Student: The target is L-rhamnose mutarotase from Sphingomonadaceae: MREVFMLDLADEALAAAYEDWHRPGRVPAGVLADIVGSGITVMEIYRAGDRLVMITETSGEVPAGDRVASEASAEWEKRMDAFQKPLPGAPPGVKWLRAQPIFDLADHINTKEMP

The starting antibody Fv, with heavy (HC) and light (LC) chains each numbered sequentially, is: VH: QITLKESGPTLVKPTQTLTLTCTVSGFSLTSDGVHWIRQPPGKALEWLGVIFASGYKYYNAAFMSRLTITKDNSKNQVVLTMNNMDPVDTATYYCARENAVGFIIDYWGQGTLVTVSS VL: DIQMTQSPSSLSASVGDRVTITCKASQDIGGFVAWYQQKPGKAPKLLIYDAKTDSTGVPDRFSGSGYGTDFTFTISSLQPEDIATYFCQQHFFIPPTFGQGTKLEIK

Predicted starting complex, target first:
């Protein structure tokens, strides 16, 4: 299942530093393990100005029970908190706000089986 | 018990290349990063660069044209190479571990004084 | 690069005194400040990280506080073994950067 999430940087001036922390090899192995362990198979983050967009794909199966963040993920999120600002209207405790799908071209095009 | 130890020449002539080896124990170079930091006599600490567990490297822009950091995970060694040494590069050179979880420089080697003079 | 401006540059105090050292960051760094003790001829030793968290085995007399750009390191009751130079360091931005140090002496 594909999902889209939104979040802001606290200030666009932080963009370079935020991107530096996401360079290949910089994100801790424990953080990556927690992402994969939650069933996420694709995660991409895009920036335009101070706006962040995260796109995820999952295996379609939600892991049983609540997951407890590893120490690595807890420390990572503490660092990310200093870069990030929840969108207006986000519920308390929610940073990455899930965007609602409003249009899918496939829903409007009758596709026929192609030879 | 986490330890780091710097080794290499203590006297280098101007224009020569400095090579220092950091030998680590009590942690794996595949788990944590190692920084190189120097301190000229009586002056502030000056960050040189880092090699992360992944092998990704980041250098101080002021030194990056003459600085190379490499590692050998199996030998527990991180190597600093600094080209074209000058008397202003006289300093105590430290290697230090960065905890990959909090990105905290928590354990330092004893340091080695490198004097650059003719 | 983020500048860490530390004050005072030197300080003389008596055993039992409360000692305060400040550090100002050139930009907001959240709470990502570390404090180090460097005794003469020795490597730095980590005392405080994340502005206020004591490193393992650090005596209770050492503490830190602050958030954003203004940070304070305190020794609540100075002991003879606390003669050292003290450095702040930010660990929010890459590269990490250090204050110039405060040399602490006992009267």
């Amino acid at each position: 299942m594909r999902e889209v999430f939104m979040l802001d940087l606290a200030d666009e001036a932080l963009a370079a530093a935020y991107e530096d922390w996401h360079r290949p090899g910089r994100v801790p192995a424990g953080v990556l393990a927690d992402i994969v362990g939650s069933g996420i198979t694709v995660m991409e983050i895009y920036r335009a100005g101070d706006r962040l967009v995260m796109i995820t794909e999952t295996s379609g199966e939600v892991p049983a029970g609540d997951r407890v963040a590893s120490e690595a993920s807890a420390e990572w999120e503490k660092r990310m908190d200093a870069f990030q600002k929840p969108l207006p209207g986000a519920p308390p405790g929610v940073k990455w706000l899930r965007a609602q799908p409003i249009f899918d071209l496939a829903d409007h095009i009758n596709t026929k089986e192609m030879p | 018990q986490i330890t780091l130890k710097e080794s290499g020449p203590t006297l280098v002539k101007p224009t020569q290349t400095l090579t220092l080896t950091c030998t680590v124990s009590g942690f794996s170079l595949t788990s944590d990063g190692v920084h190189w930091i120097r301190q000229p006599p009586g002056k502030a600490l000056e960050w040189l660069g880092v090699i992360f567990a992944s092998g990704y490297k980041y250098y101080n822009a002021a030194f990056m044209s003459r600085l190379t950091i490499t590692k050998d995970n199996s030998k527990n060694q991180v190597v600093l190479t600094m080209n074209n040494m000058d008397p202003v590069d006289t300093a105590t050179y430290y290697c230090a571990r960065e905890n990959a979880v909090g990105f905290i420089i928590d354990y330092w080697g004893q340091g080695t004084l490198v004097t650059v003079s003719s | 690069d983020i500048q860490m401006t530390q004050s005072p540059s030197s300080l003389s105090a008596s055993v039992g005194d409360r000692v305060t050292i400040t550090c100002k960051a050139s930009q907001d760094i959240g709470g990502f400040v570390a404090w180090y003790q460097q005794k003469p001829g020795k490597a730095p030793k980590l005392l405080i990280y994340d502005a206020k968290t004591d490193s393992t085995g650090v005596p209770d007399r050492f503490s830190g506080s602050g958030y954003g750009t203004d940070f304070t390191f305190t020794i609540s009751s100075l002991q003879p073994e606390d003669i050292a130079t003290y450095f702040c360091q930010q660990h929010f931005f890459i590269p990490p950067t250090f204050g110039q140090g405060t040399k602490l002496e006992i009267k």

Tutor: All structures and binding changes here are computed predictions, not measurements.

Student: Round one pairs HC F103W with LC F93E. What happens?

Tutor: It underperforms the start in silico by a wide margin. HC F103 sits against the target's W21, P28, W76 and R79, and LC F93 against its L14 and A17. The variant cannot be placed reliably. Tryptophan may crowd the first site, or glutamate may suit the nonpolar second site poorly. The start remains the working design.

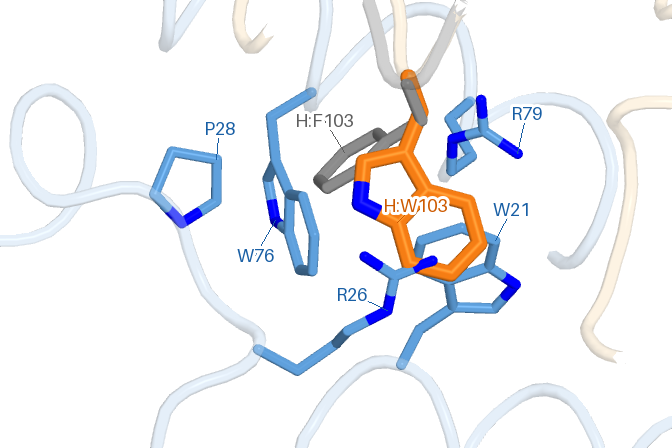
HC F103W is overlaid on the earlier pose near target W21, P28, W76 and R79, with the old side chain gray, the new orange and the target blue. These views use one predicted model apiece and draw its polar contacts as dashes; the discussion ignores those that don't recur across predictions.

Student: What about HC F103V with LC H91F?

Tutor: This pair outperforms the start and becomes the working design. The smaller valine keeps target W21, P28 and R79 but leaves W76. LC F91 lies against target W21 and R79, and its backbone hydrogen bond goes to R26 instead of R79. The pose shifts, bringing HC Y58 onto target R23 and P24. Moving aromatic bulk between the loops may improve the fit, though neither swap can be credited alone.

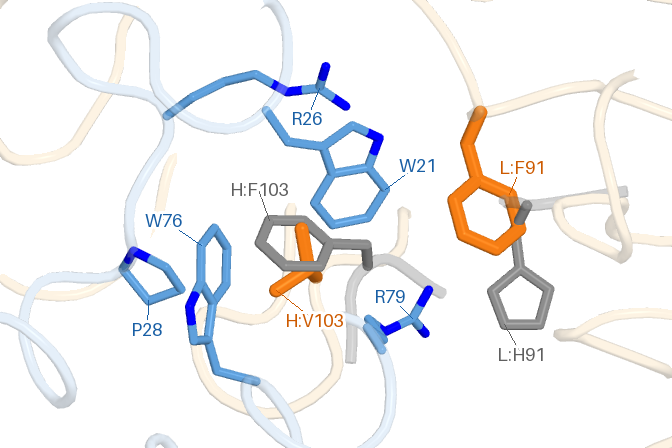
HC F103V and LC H91F appear with target W21, R26, P28, W76 and R79.

Student: Round three tries HC Y58S and HC V101I.

Tutor: They underperform in silico and are dropped. Isoleucine meets target E71 and E75 just as valine does. Serine, however, loses the tyrosine's contact with target R23 and its hydrogen bond to the P24 backbone. Light-chain contacts with target A16 and D20 also vanish. The missing tyrosine seems the likelier cause.

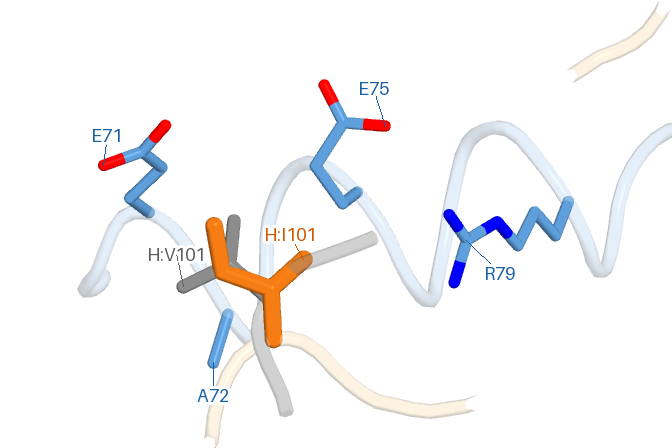
HC V101I is shown beside target E71, A72, E75 and R79.

Student: And HC Y58F alone?

Tutor: It underperforms heavily, so tyrosine stays. Phenylalanine lacks the hydroxyl that presumably bonds to the target's P24 backbone. But no dependable structure emerges, and the serine variant loses that bond at less cost, so the size of this drop is unexplained.

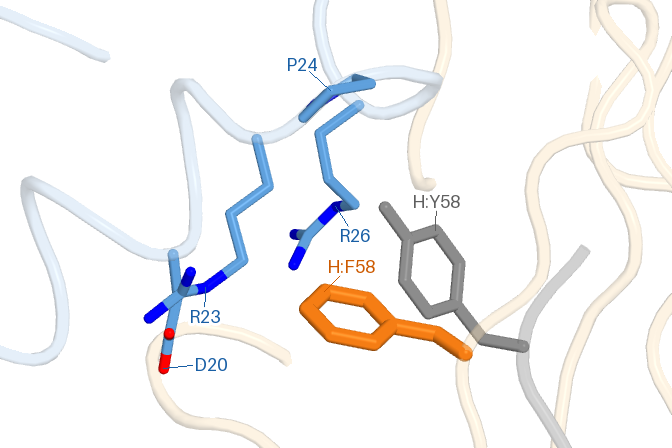
HC Y58F is drawn with target D20, R23, P24 and R26.

Student: How do HC V103S and LC I94D fare?

Tutor: They roughly match the working design in silico and are not kept. Serine retains target W21 but loses P28 and R79. Aspartate forms salt bridges with target R23 and R26, yet gives up a backbone hydrogen bond to D20 and sits near that residue's negative charge. Gains and losses may cancel.

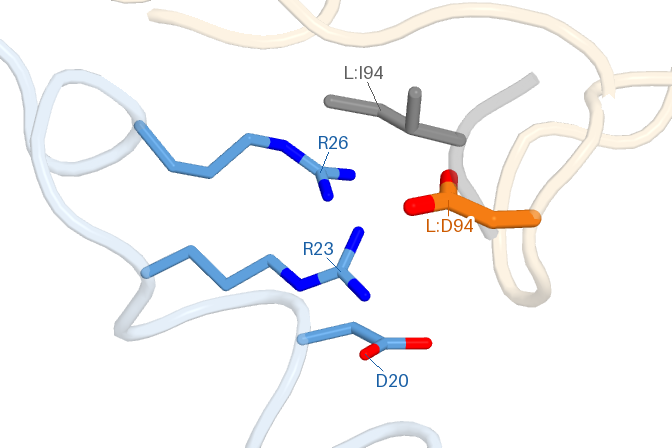
LC I94D appears among target D20, R23 and R26.

Student: Round six combines LC F93I and LC I94L.

Tutor: The variant outperforms by a large margin, and both swaps carry forward. LC I93 covers target A16, A17 and D20, as phenylalanine does. LC L94 preserves the backbone bond to target D20 and the contact with R26, and now also rests against D20. LC F92 picks up target L14. These aliphatic shapes may fit the helix more closely, although such modest contact changes hardly explain so large a gain.

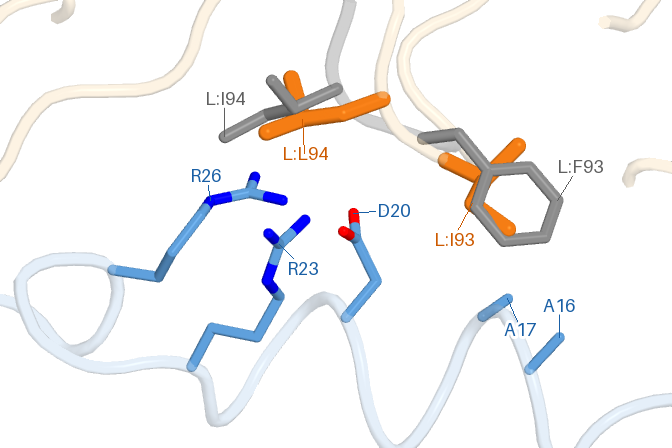
LC F93I and LC I94L are shown with target A16, A17, D20, R23 and R26.

Student: What comes of HC V103D with LC D50Q?

Tutor: In silico it underperforms severely, and neither swap stays. In the working design, HC V103 touches target W21 and P28, while LC D50 forms salt bridges with target K78 and R79. The variant's placement is too uncertain to read. Burying a charge beside nonpolar rings and removing those bridges are both plausible costs.

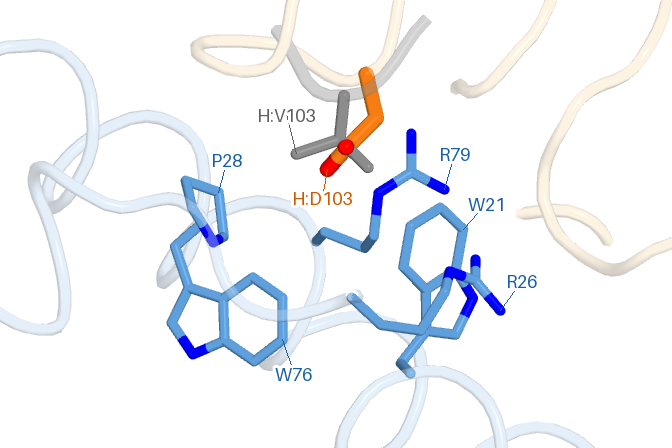
HC V103D is pictured with target W21, R26, P28, W76 and R79.

Student: Round eight is HC A53Y.

Tutor: This also underperforms greatly, so alanine remains. Alanine has no consistent contact, and tyrosine only grazes target A16 and E19. The pose moves, and LC D50 loses its salt bridge to target K78. Perhaps the ring cannot fit the earlier arrangement.

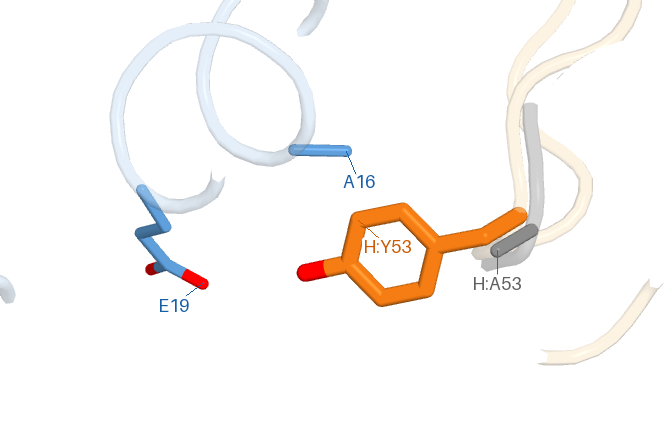
HC A53Y is shown near target A16 and E19, with the old binder overlaid on the new pose.

Student: And LC G30L?

Tutor: It outperforms in silico and joins the working design. Glycine makes no lasting contact, whereas leucine reaches target L14, A82 and F83. Covering this hydrophobic patch apparently outweighs two losses: the LC F32 contact with target A82, and the LC D50 bridge to target K78.

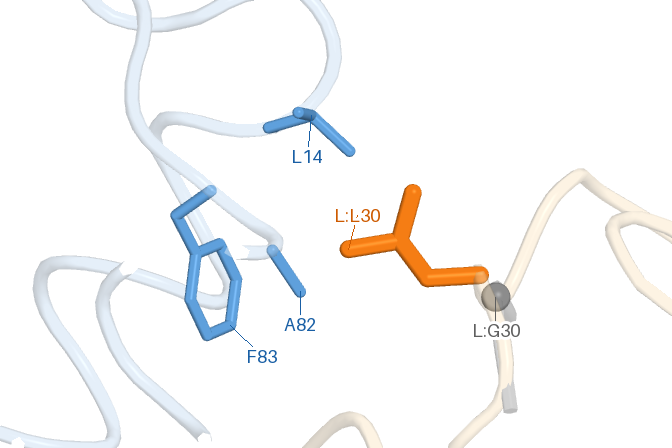
LC G30L appears beside target L14, A82 and F83.

Student: What does LC F92Y do in round ten?

Tutor: It performs about equally, and phenylalanine is retained. Both residues contact target L14, A17 and F83 and make a backbone hydrogen bond to W21. The added hydroxyl seems tolerated but finds no new partner.

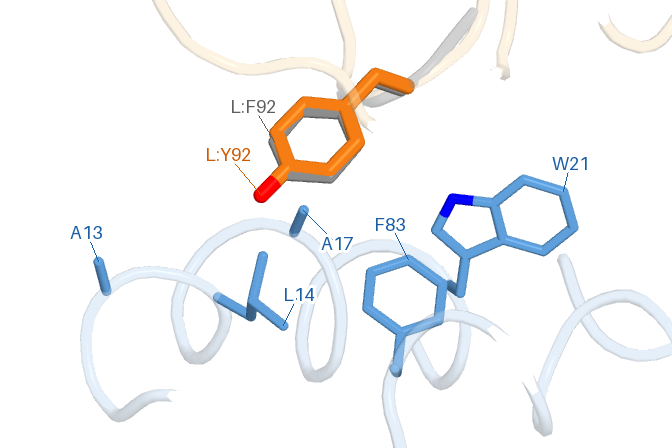
LC F92Y is drawn with target A13, L14, A17, W21 and F83.

Student: How about LC F32D?

Tutor: That underperforms and is set aside. The ring lies against target W21, R79 and F83, while aspartate offers only a salt bridge to R79. LC D50 also stops packing against that arginine. An ion pair, which must compete with water, seems a poor replacement for broad aromatic contact.

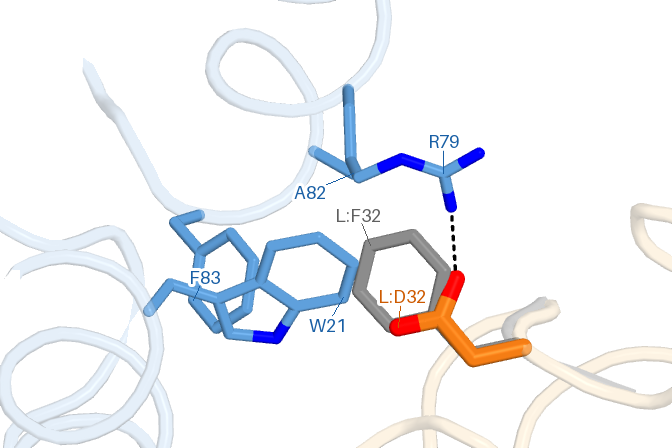
LC F32D is shown with target W21, R79, A82 and F83.

Student: Round twelve brings HC Y56L and LC F91L.

Tutor: Together they underperform in silico, leaving the working design unchanged. HC Y56 spans target P24 and G25, but leucine reaches only P24. LC L91 merely brushes target W21 and R79, where phenylalanine packs, and HC V103 loses target P28. Flat rings may cover these surfaces better, though the two effects cannot be separated.

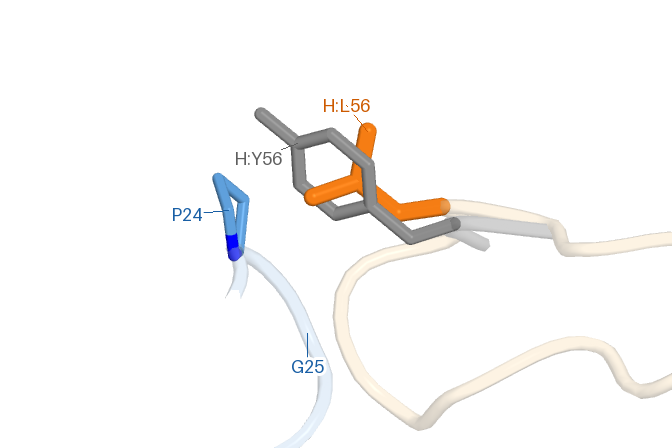
HC Y56L appears next to target P24 and G25.

Student: What about HC A100V with LC I93L?

Tutor: The pair underperforms and is discarded. HC A100 skims target P28, and valine only skims P28 and A72. LC L93 keeps target A17 and D20 but loses A16. Elsewhere, the heavy chain gains contacts with target A72, E75 and R79, while HC V103 leaves target P28 and light-chain packing on R79 thins. Isoleucine's branching may matter, but the contacts single out no cause.

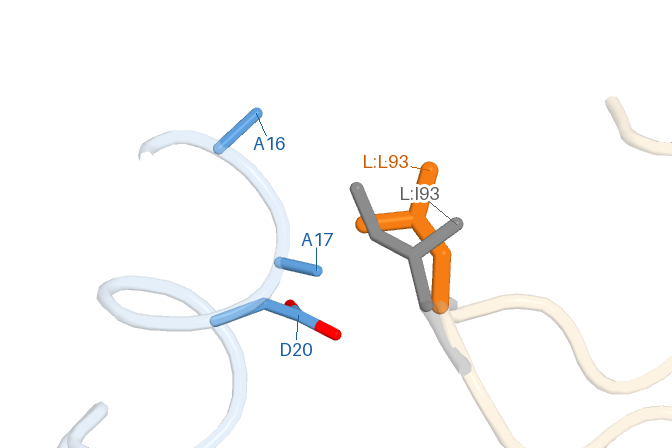
LC I93L is pictured with target A16, A17 and D20.

Student: Round fourteen pairs HC Y58S with HC V103L.

Tutor: It underperforms in silico, so neither is adopted. Leucine adds packing against target W76 and R79 but lacks valine's backbone bond to R79. Serine again gives up target R23 and P24, and new heavy-chain contacts with G25 and R26 apparently fail to compensate. Every variant lacking HC Y58 falls behind, which points to the tyrosine.

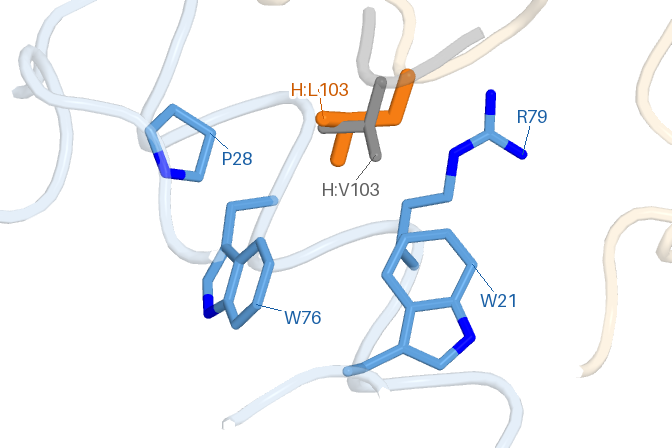
HC V103L is shown among target W21, P28, W76 and R79.

Student: And LC L30N with LC I93Y?

Tutor: These underperform sharply and are not carried on. Leucine covers target L14, A82 and F83, whereas polar asparagine scarcely reaches A82. Tyrosine keeps target A17 but loses A16 and D20, and LC F32 comes away from target F83. Weakening both patches at once probably accounts for the drop.

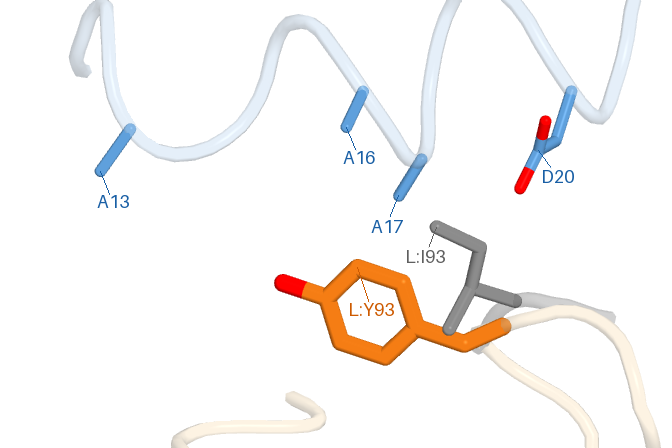
LC I93Y is drawn beside target A13, A16, A17 and D20.

Student: What happens with LC F92V?

Tutor: It underperforms the working design, which keeps its phenylalanine. Valine preserves the backbone bond to target W21 and the contact with F83, but misses L14 and A17. Among other rearrangements, LC F91 loses target W21. Since tyrosine is tolerated here, a ring's reach seems to matter.

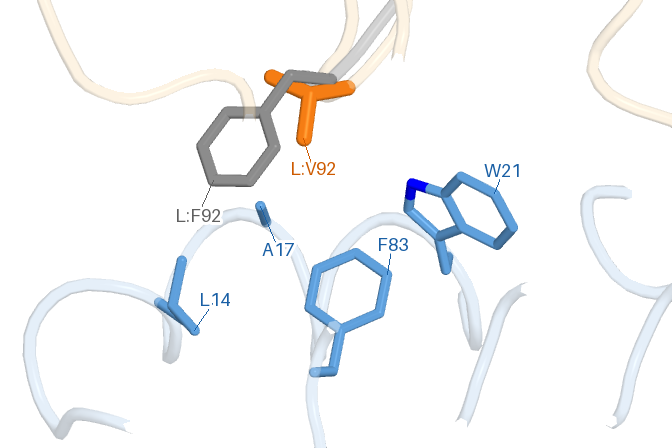
LC F92V appears with target L14, A17, W21 and F83.

Student: Which design is best overall?

Tutor: The working design from round nine, which far outperforms the start in silico and has a confidently predicted interface. It carries HC F103V and LC G30L, H91F, F93I and I94L: VH: QITLKESGPTLVKPTQTLTLTCTVSGFSLTSDGVHWIRQPPGKALEWLGVIFASGYKYYNAAFMSRLTITKDNSKNQVVLTMNNMDPVDTATYYCARENAVGVIIDYWGQGTLVTVSS VL: DIQMTQSPSSLSASVGDRVTITCKASQDILGFVAWYQQKPGKAPKLLIYDAKTDSTGVPDRFSGSGYGTDFTFTISSLQPEDIATYFCQQFFILPPTFGQGTKLEIK

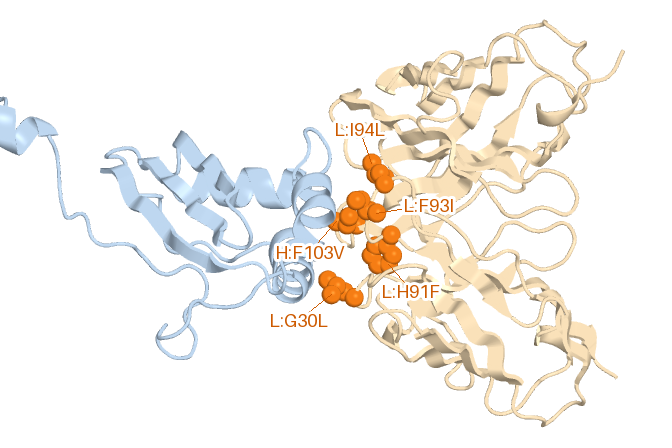
The final complex shows the target in pale blue and the binder in pale orange, with side chains that differ from the start as orange spheres.

Student: So what does this target want from a binder?

Tutor: The predictions favor fitted nonpolar contact around target W21 and R79, with rings at LC 32 and 91 and a compact valine at HC 103. That arginine also takes a salt bridge from LC D50 and hydrogen bonds from the backbones of HC G102 and V103.

The target's L14 and F83 patch suits leucine at LC 30 and an aromatic at LC 92. Along target A16, A17 and D20, the favored pair is LC I93 and L94. The target loop from R23 to R26 is covered by HC F52, Y56 and Y58, with tyrosine specifically preferred at HC 58.

The predictions argue against bulk at HC 53, shrinking the contacting rings, and trading nonpolar contact for charge. Tryptophan or aspartate at HC 103 also looks risky, though that evidence comes only from paired swaps.